The target is a bacterial GrpB family protein: MKRVGARYFLKRRRGCGTGIGGYVLDIQHIGSTSIPGMPAKPILDIGIAVTDFEEAIRCVPPMEELGYIYKGENGIHRRHYFVKGDPRTHHVHVLEIESQEWRNHLFFRDYLTGNPQAALEYARLKEGLVKRLPADREAYQAGKDGFIREILRKAWPEVGNNA

The starting design is a 78-residue minibinder: QSEEELEEYLEEILSSLLEQYNEKYGVDPEFVEEMKEAMERLREEIKELGYNDKFIYQIIMIVAALDFLAEYLQEKNQ

Backbone model:
């Protein structure tokens, strides 16, 4: 078992700043693998809720030293997005705790967990859409976005505008 | 929010994450104990360095836990 990465990071990062305005407030397993019975690739989507998006950029160097690849916002405003593994094992989403995107992830997971018929519909939708990969990732995302928006409208009718 | 409360919260979250991994992938009890020991050593190393940025501390502990789990899962799938 390799445990060397974290020690190496610590030796290089002594004397870090004050930490004013930045805390981790919550960590949640999100995405398809967090929904019981949902077929999914074995990729764990982890949400990390923080107090401040701008201060959270400080996590990029330590994440990179531990083997994550920083993808920037990657299409989601005010998200720090990281990936690790080849093949992929983790997606990490750093989001402000009070952001709608954070609430969207939790509601979507919880709704599908509590609504097996909706979960089955989503599974069937994804199964059909995945056949278009890698050639047409745009169609894959658009198809999922529509379903996700419909689910989110159940909690926030006016927020689902661009879910 | 006291430092003790933040530590308890972090431990709860990490324990929950490990439980979810175990339910999904099956994690050997021996690995769980090795991970807990490694995380405690990391905590002590952070204290020895005088590192007191609470955000970076939390991120380091979280990412180290994810790293242990990712490596474990990769090894089990060999």
């Amino acid at each position: 078992m390799k445990r060397v990465g974290a020690r190496y990071f610590l030796k290089r990062r002594r004397g870090c700043g004050t930490g004013i305005g930045g805390y981790v407030l919550d960590i949640q397993h999100i995405g398809s693998t967090s929904i019981p019975g949902m077929p999914a690739k074995p990729i764990l989507d982890i949400g990390i809720a923080v107090t401040d998006f701008e201060e959270a950029i400080r996590c990029v160097p330590p994440m990179e030293e531990l083997g994550y690849i920083y993808k920037g916002e990657n299409g989601i405003h005010r998200r720090h997005y990281f990936v690790k593994g080849d093949p992929r094992t983790h997606h990490v989403h750093v989001l402000e705790i009070e952001s709608q995107e954070w609430r969207n992830h939790l509601f979507f997971r919880d709704y599908l967990t509590g609504n097996p018929q909706a979960a089955l519909e989503y599974a069937r939708l994804k199964e059909g859409l995945v056949k278009r990969l890698p050639a047409d990732r745009e169609a894959y995302q658009a198809g999922k976005d529509g379903f996700i928006r419909e689910i989110l409208r159940k909690a926030w009718p006016e927020v689902g505008n661009n879910a | 929010q006291s430092e003790e409360e933040l530590e308890e919260y972090l431990e709860e979250i990490l324990s929950s994450l490990l439980e979810q991994y175990n339910e999904k992938y099956g994690v050997d009890p021996e690995f769980v104990e090795e991970m807990k020991e490694a995380m405690e050593r990391l905590r002590e190393e952070i204290k020895e360095l005088g590192y007191n940025d609470k955000f970076i501390y939390q991120i380091i502990m979280i990412v180290a836990a994810l790293d242990f789990l990712a490596e474990y899962l990769q090894e089990k799938n060999q």

The binder meets the target mainly through its first and third helices. Helix 1 lies against target strand residues L25 and I27. Helix 3 runs across a largely hydrophobic surface that includes target V24, I46, C59 and M63, while binder D53 and D67 form salt bridges with target R58 and K84. Every structure and binding effect described here is a computer prediction, with nothing measured in the lab.

## V63G

Swapping binder V63 for glycine gives a large predicted gain. The valine in helix 3 sat against target M63, L66 and Y68, whereas glycine only grazes the last two. Elsewhere, binder I59 reaches target P62 and binder Y21 reaches target H29. Glycine usually costs a helix some stability, but here removing the side chain probably lets the binder settle closer. This mutant becomes the working design.

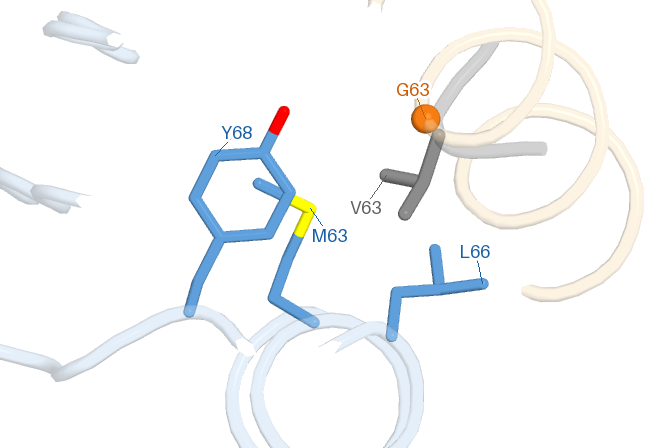
V63G beside target M63, L66 and Y68, with the old side chain in gray, the new one in orange and target residues in blue. These views use one predicted model apiece and draw its polar contacts as dashes; the discussion ignores those that don't recur across predictions.

## G63L

Putting leucine at the same position brings a large predicted loss. It restores contact with target M63, L66 and Y68, but the binder shifts, and its Y21 and Y25 lose their holds on target H29 and T33. With valine and leucine both trailing glycine, this spot seems short of room. G63 stays.

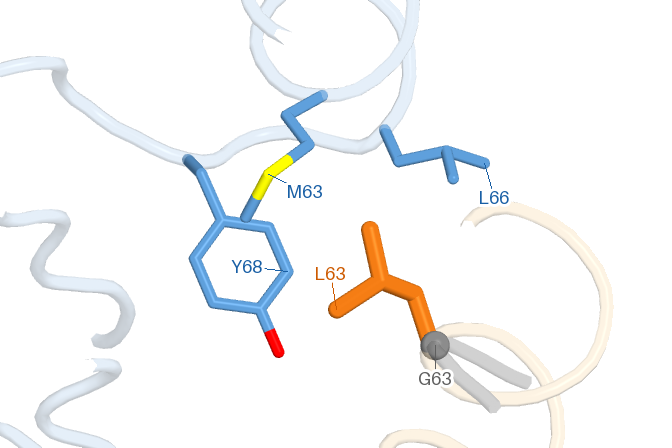
G63L with target M63, L66 and Y68.

## K24R and N52M

The mutant with K24R and N52M is expected to be a stronger binder. In helix 1, lysine rested on target S34; arginine, with its broad hydrogen-bonding tip, engages the backbone of target T33 and I35 and lies against P36. In the binder's loop, an asparagine that skimmed target G15 becomes a methionine touching target L10. Either could be responsible, and both join the working design.

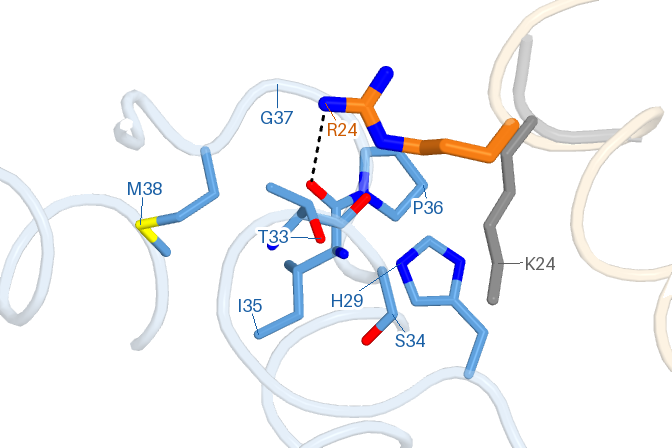
K24R along the target stretch from T33 to M38.

## Q20M and Y25Q

Together, Q20M and Y25Q are predicted to be very harmful, and the binder no longer has a reliable placement. In helix 1, Q20 hydrogen-bonded to the backbone of target I27 and H29, and Y25 to that of target T33. Methionine cannot replace the amide's bonds, and glutamine may not reach as far as tyrosine. Neither swap is kept.

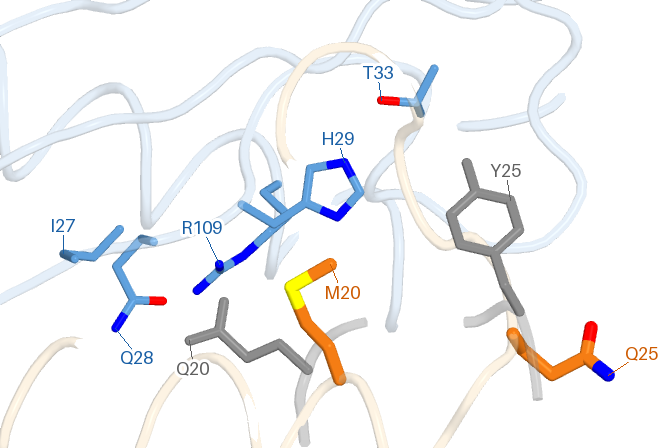
Q20M and Y25Q laid onto the earlier pose, near target I27, Q28, H29 and T33.

## I59L

I59L produces a predicted loss. In helix 3, isoleucine touched target C59, P62 and M63, but leucine keeps only C59. The two are equal in size and similarly hydrophobic, so shape is the likely problem. The working design is unchanged.

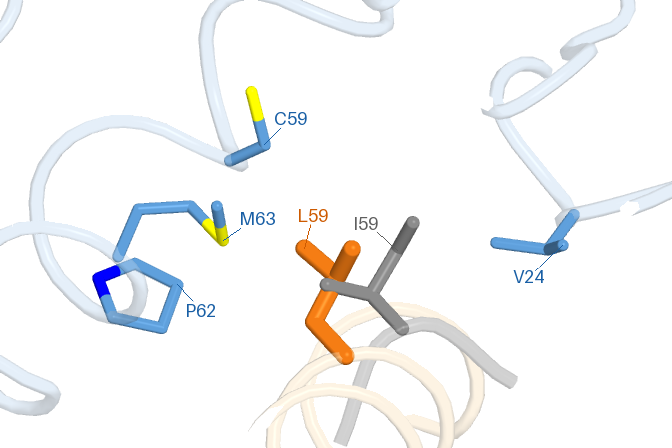
I59L among target V24, C59, P62 and M63.

## I56T and D67L

Combining I56T and D67L in helix 3 is predicted to be harmful. The smaller threonine keeps target P62 but loses R58. Leucine nestles against target L66, Y68 and K84, at the price of the aspartate's salt bridge to that lysine. The added hydrophobic contact apparently fails to cover the combined cost, and the pair is dropped.

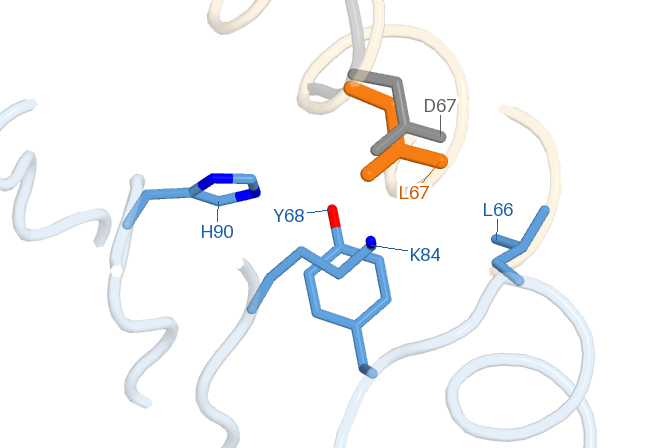
D67L near target L66, Y68, K84 and H90, with the old binder laid onto the new pose.

## D53N, I56W and I59V

With D53N, I56W and I59V, the design is expected to be a weaker binder. Neutral asparagine gives up the salt bridge to target R58, and tryptophan also loses R58 while keeping P62. Valine preserves the isoleucine's contacts. The binder shifts, and the lost hold on target R58 is a plausible cause. None of the swaps carries forward.

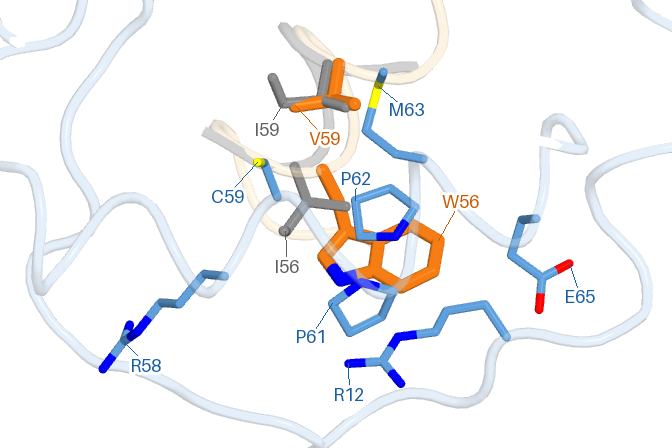
I59V and I56W near target R58, C59, P62 and M63.

## F55Y

F55Y comes out as a predicted loss. The phenylalanine in helix 3 was surrounded by target G22, Y23, V24, V50, A56, R58 and C59. Tyrosine keeps only Y23, R58 and C59, and binder Q58 loses its hydrogen bond to the backbone of target V24. This snug, mostly nonpolar pocket seems to have no place for a hydroxyl, so F55 stays.

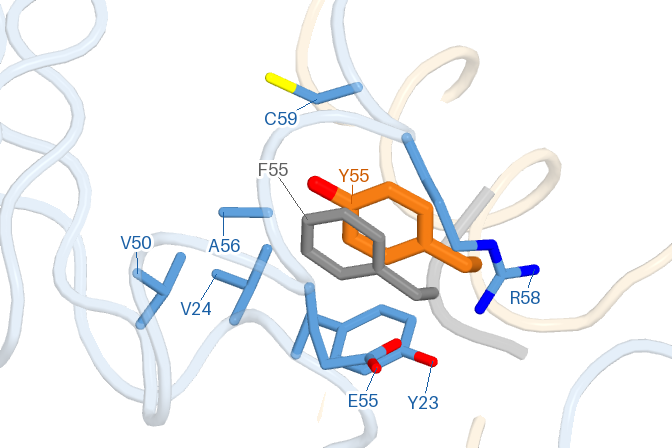
F55Y in the pocket around target Y23, V24, V50, A56, R58 and C59.

## D53S, Q58A and L66R

A large predicted loss follows D53S, Q58A and L66R, with no dependable binding arrangement. Serine cannot make the salt bridge to target R58, and alanine cannot make the side-chain hydrogen bond to target V24. Arginine brings a charge where leucine lay against hydrophobic target L44 and I46. Any of these could matter, and all are discarded.

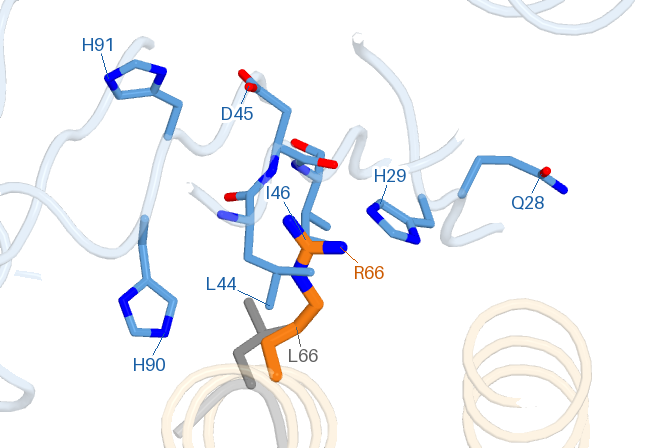
L66R laid onto the earlier pose, near target L44, I46 and H90.

## E45L and L69Q

Pairing E45L with L69Q is predicted to be very harmful. In helix 2, E45 hydrogen-bonded to the backbone of target A6, while leucine finds no lasting partner. Binder position 69 only brushes target L44 before and after. Binder Q20 also loses its bond to target I27, so the disturbance may spread into helix 1. The swaps are left behind.

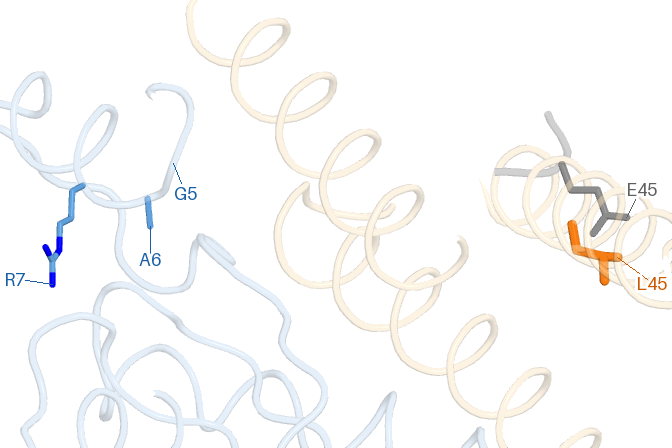
E45L beside target G5, A6 and R7.

## E71D

Shortening binder E71 with the swap E71D gives a predicted loss. Aspartate sits more firmly against target M1, which glutamate hardly reached, so the contacts do not explain the result. Aspartate's poorer fit to helices is one possibility. E71 remains.

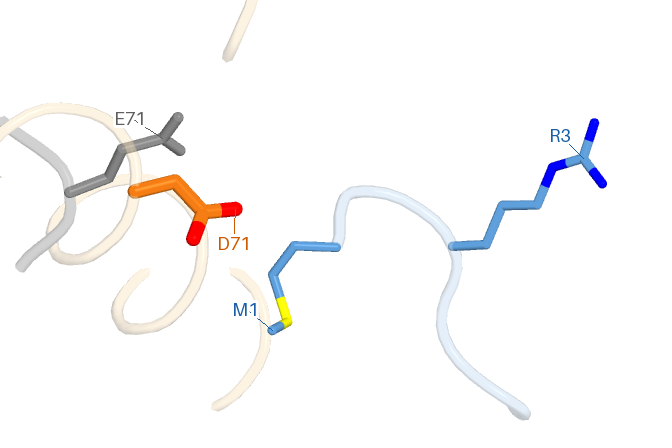
E71D near target M1 and R3.

## F55D, A70Y and N77D

The mutant carrying F55D, A70Y and N77D in helix 3 is expected to be a much weaker binder, and its position on the target becomes uncertain. D55 replaces the pocket-filling ring with a small charged group. Y70 adds bulk where alanine met target L44 and H90, and D77 adds charge beside target P42. Given F55Y, losing the ring is a likely contributor. All are set aside.

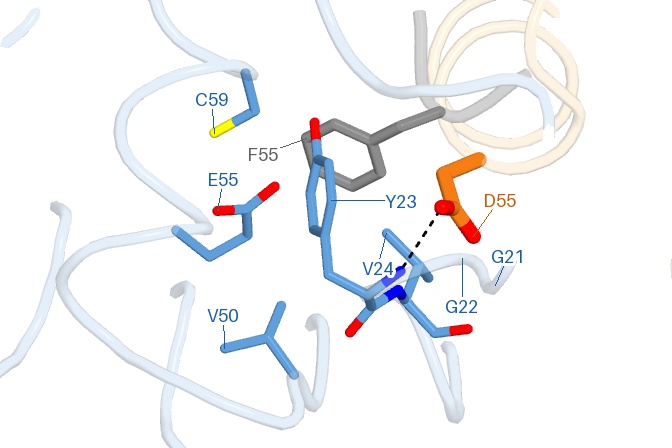
F55D with target G22, Y23, V24, V50 and C59.

## Y21I, I59M and I60K

Y21I, I59M and I60K together yield a predicted gain. I21 keeps target H29 but lets go of L44. Flexible M59 retains target C59 and M63 and trades P62 for I48. Binder position 60 leaves target F9, and its lysine lies on target P62 and forms a salt bridge with E65. The binder shifts, with its G63 and D67 now hydrogen-bonding to target Y68. The credit cannot be divided, and all three enter the working design.

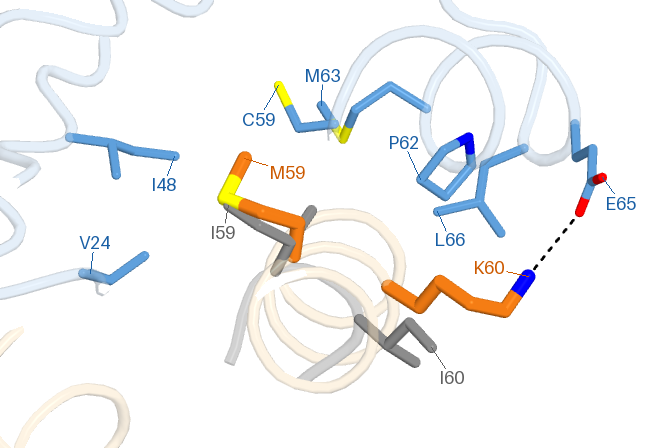
I59M and I60K near target I48, C59, P62, M63 and E65.

## L6R, R41E and L69M

The combination of L6R, R41E and L69M is predicted to be harmful. Binder positions 6 and 41 have no persistent target contact in either form, and M69 just skims target L44. The binder moves and its Y25 loses contact with target H29, but the swapped residues' own contacts offer little explanation. The working design stands.

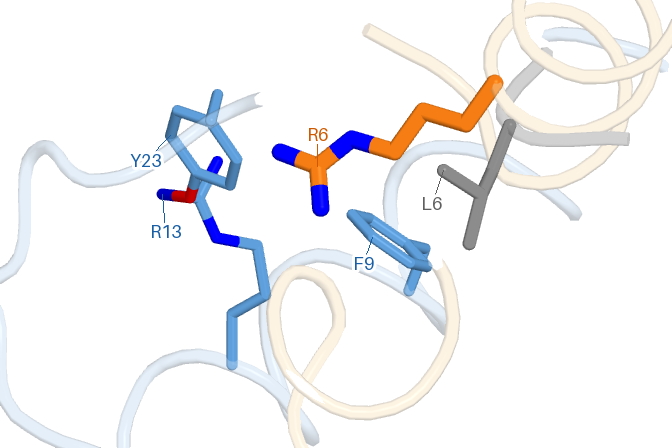
L6R near target F9, R13 and Y23, with the old binder laid onto the new pose.

## Y9F and Y25W

Y9F and Y25W, both in helix 1, are predicted to be harmless, with no clear gain. Phenylalanine loses the hydrogen bond to the backbone of target L25 but keeps touching it and adds target F9. Tryptophan leaves target H29 and rests on T33 without the old hydrogen bond. New packing may offset the lost bonds. The tyrosines stay.

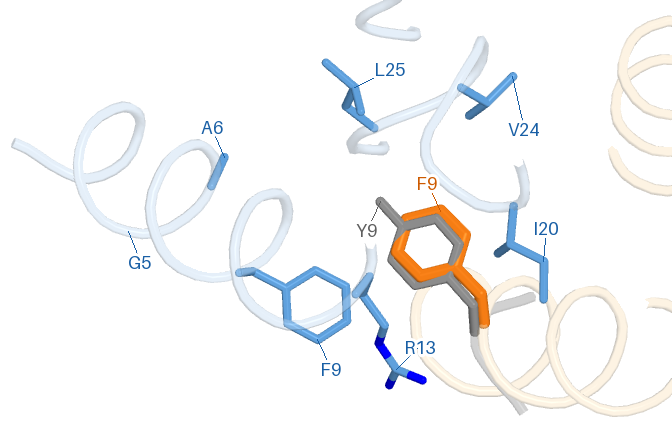
Y9F near target F9, V24 and L25.

## S16F, Q58Y and L73F

Introducing S16F, Q58Y and L73F causes a large predicted loss, leaving no convincing complex. Binder S16 lay at the edge of target I27, Q58 bonded to the backbone of target V24, and L73 touched target L44. The added rings may crowd the interface, and the glutamine's bond is probably lost too. None is retained.

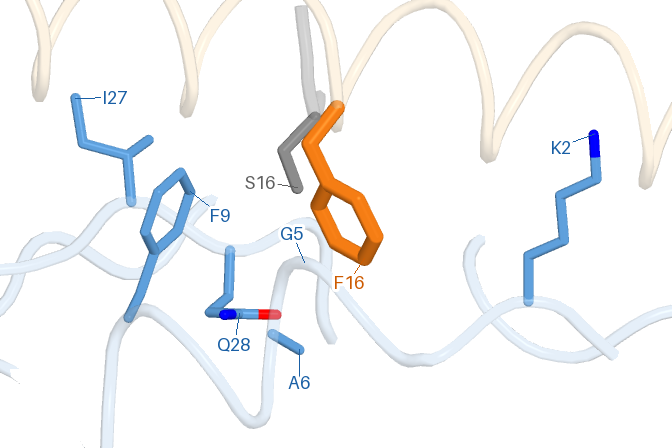
S16F near target F9, I27 and Q28.

## I21Y, Y25F and L66R

With I21Y, Y25F and L66R, the design is expected to be a far weaker binder and finds no trustworthy position. Y21 restores the original residue near target H29, F25 lacks the hydroxyl that bonded to target T33, and R66 puts charge against target I46. L66R is a suspect because both mutants containing it fare badly, though it is never tested alone. These swaps are dropped.

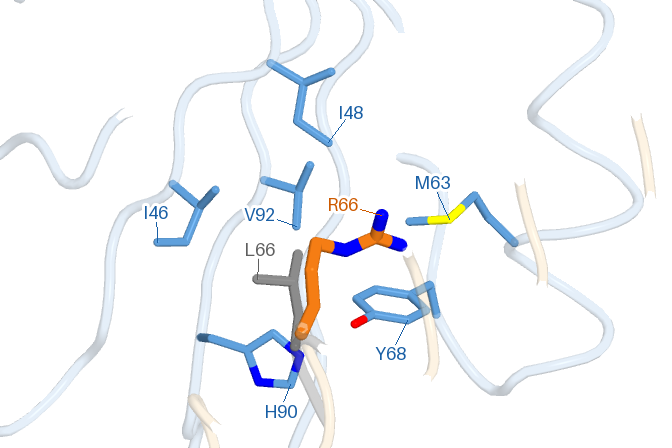
L66R laid onto the earlier pose, near target I46, I48, M63 and H90.

## What the target wants

The best design carries Y21I, K24R, N52M, I59M, I60K and V63G, a large predicted gain over the start with a confidently modelled interface: QSEEELEEYLEEILSSLLEQINERYGVDPEFVEEMKEAMERLREEIKELGYMDKFIYQMKMIGAALDFLAEYLQEKNQ

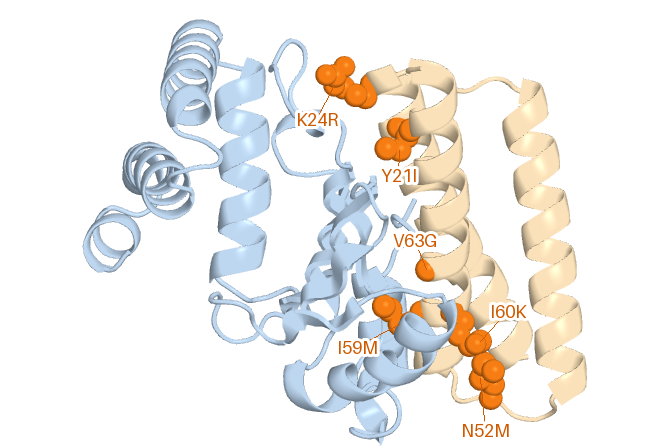
The final complex, with the target in pale blue, the binder in pale orange and side chains that differ from the start as orange spheres.

The clearest preferences come from single swaps in helix 3. The predictions favor phenylalanine at binder position 55, filling the pocket by target V24, V50 and C59, and glycine at 63, where space appears tight. Position 59 suits a hydrophobic side chain of fitting shape, with methionine in the best design, and 71 does better with glutamate than aspartate.

Evidence from combined swaps is less certain. It favors keeping binder L66 against target I46, and charged partners for target R58, E65 and K84 at binder D53, K60 and D67. It also favors side chains that hydrogen-bond to the target's backbone, as binder Q20, R24, E45 and Q58 can, while positions 9 and 25 tolerate other aromatic rings.

The predictions argue against bulk at 63, a hydroxyl at 55 and leucine at 59, and more tentatively against charge at 55 or 66 and the loss of those polar anchors.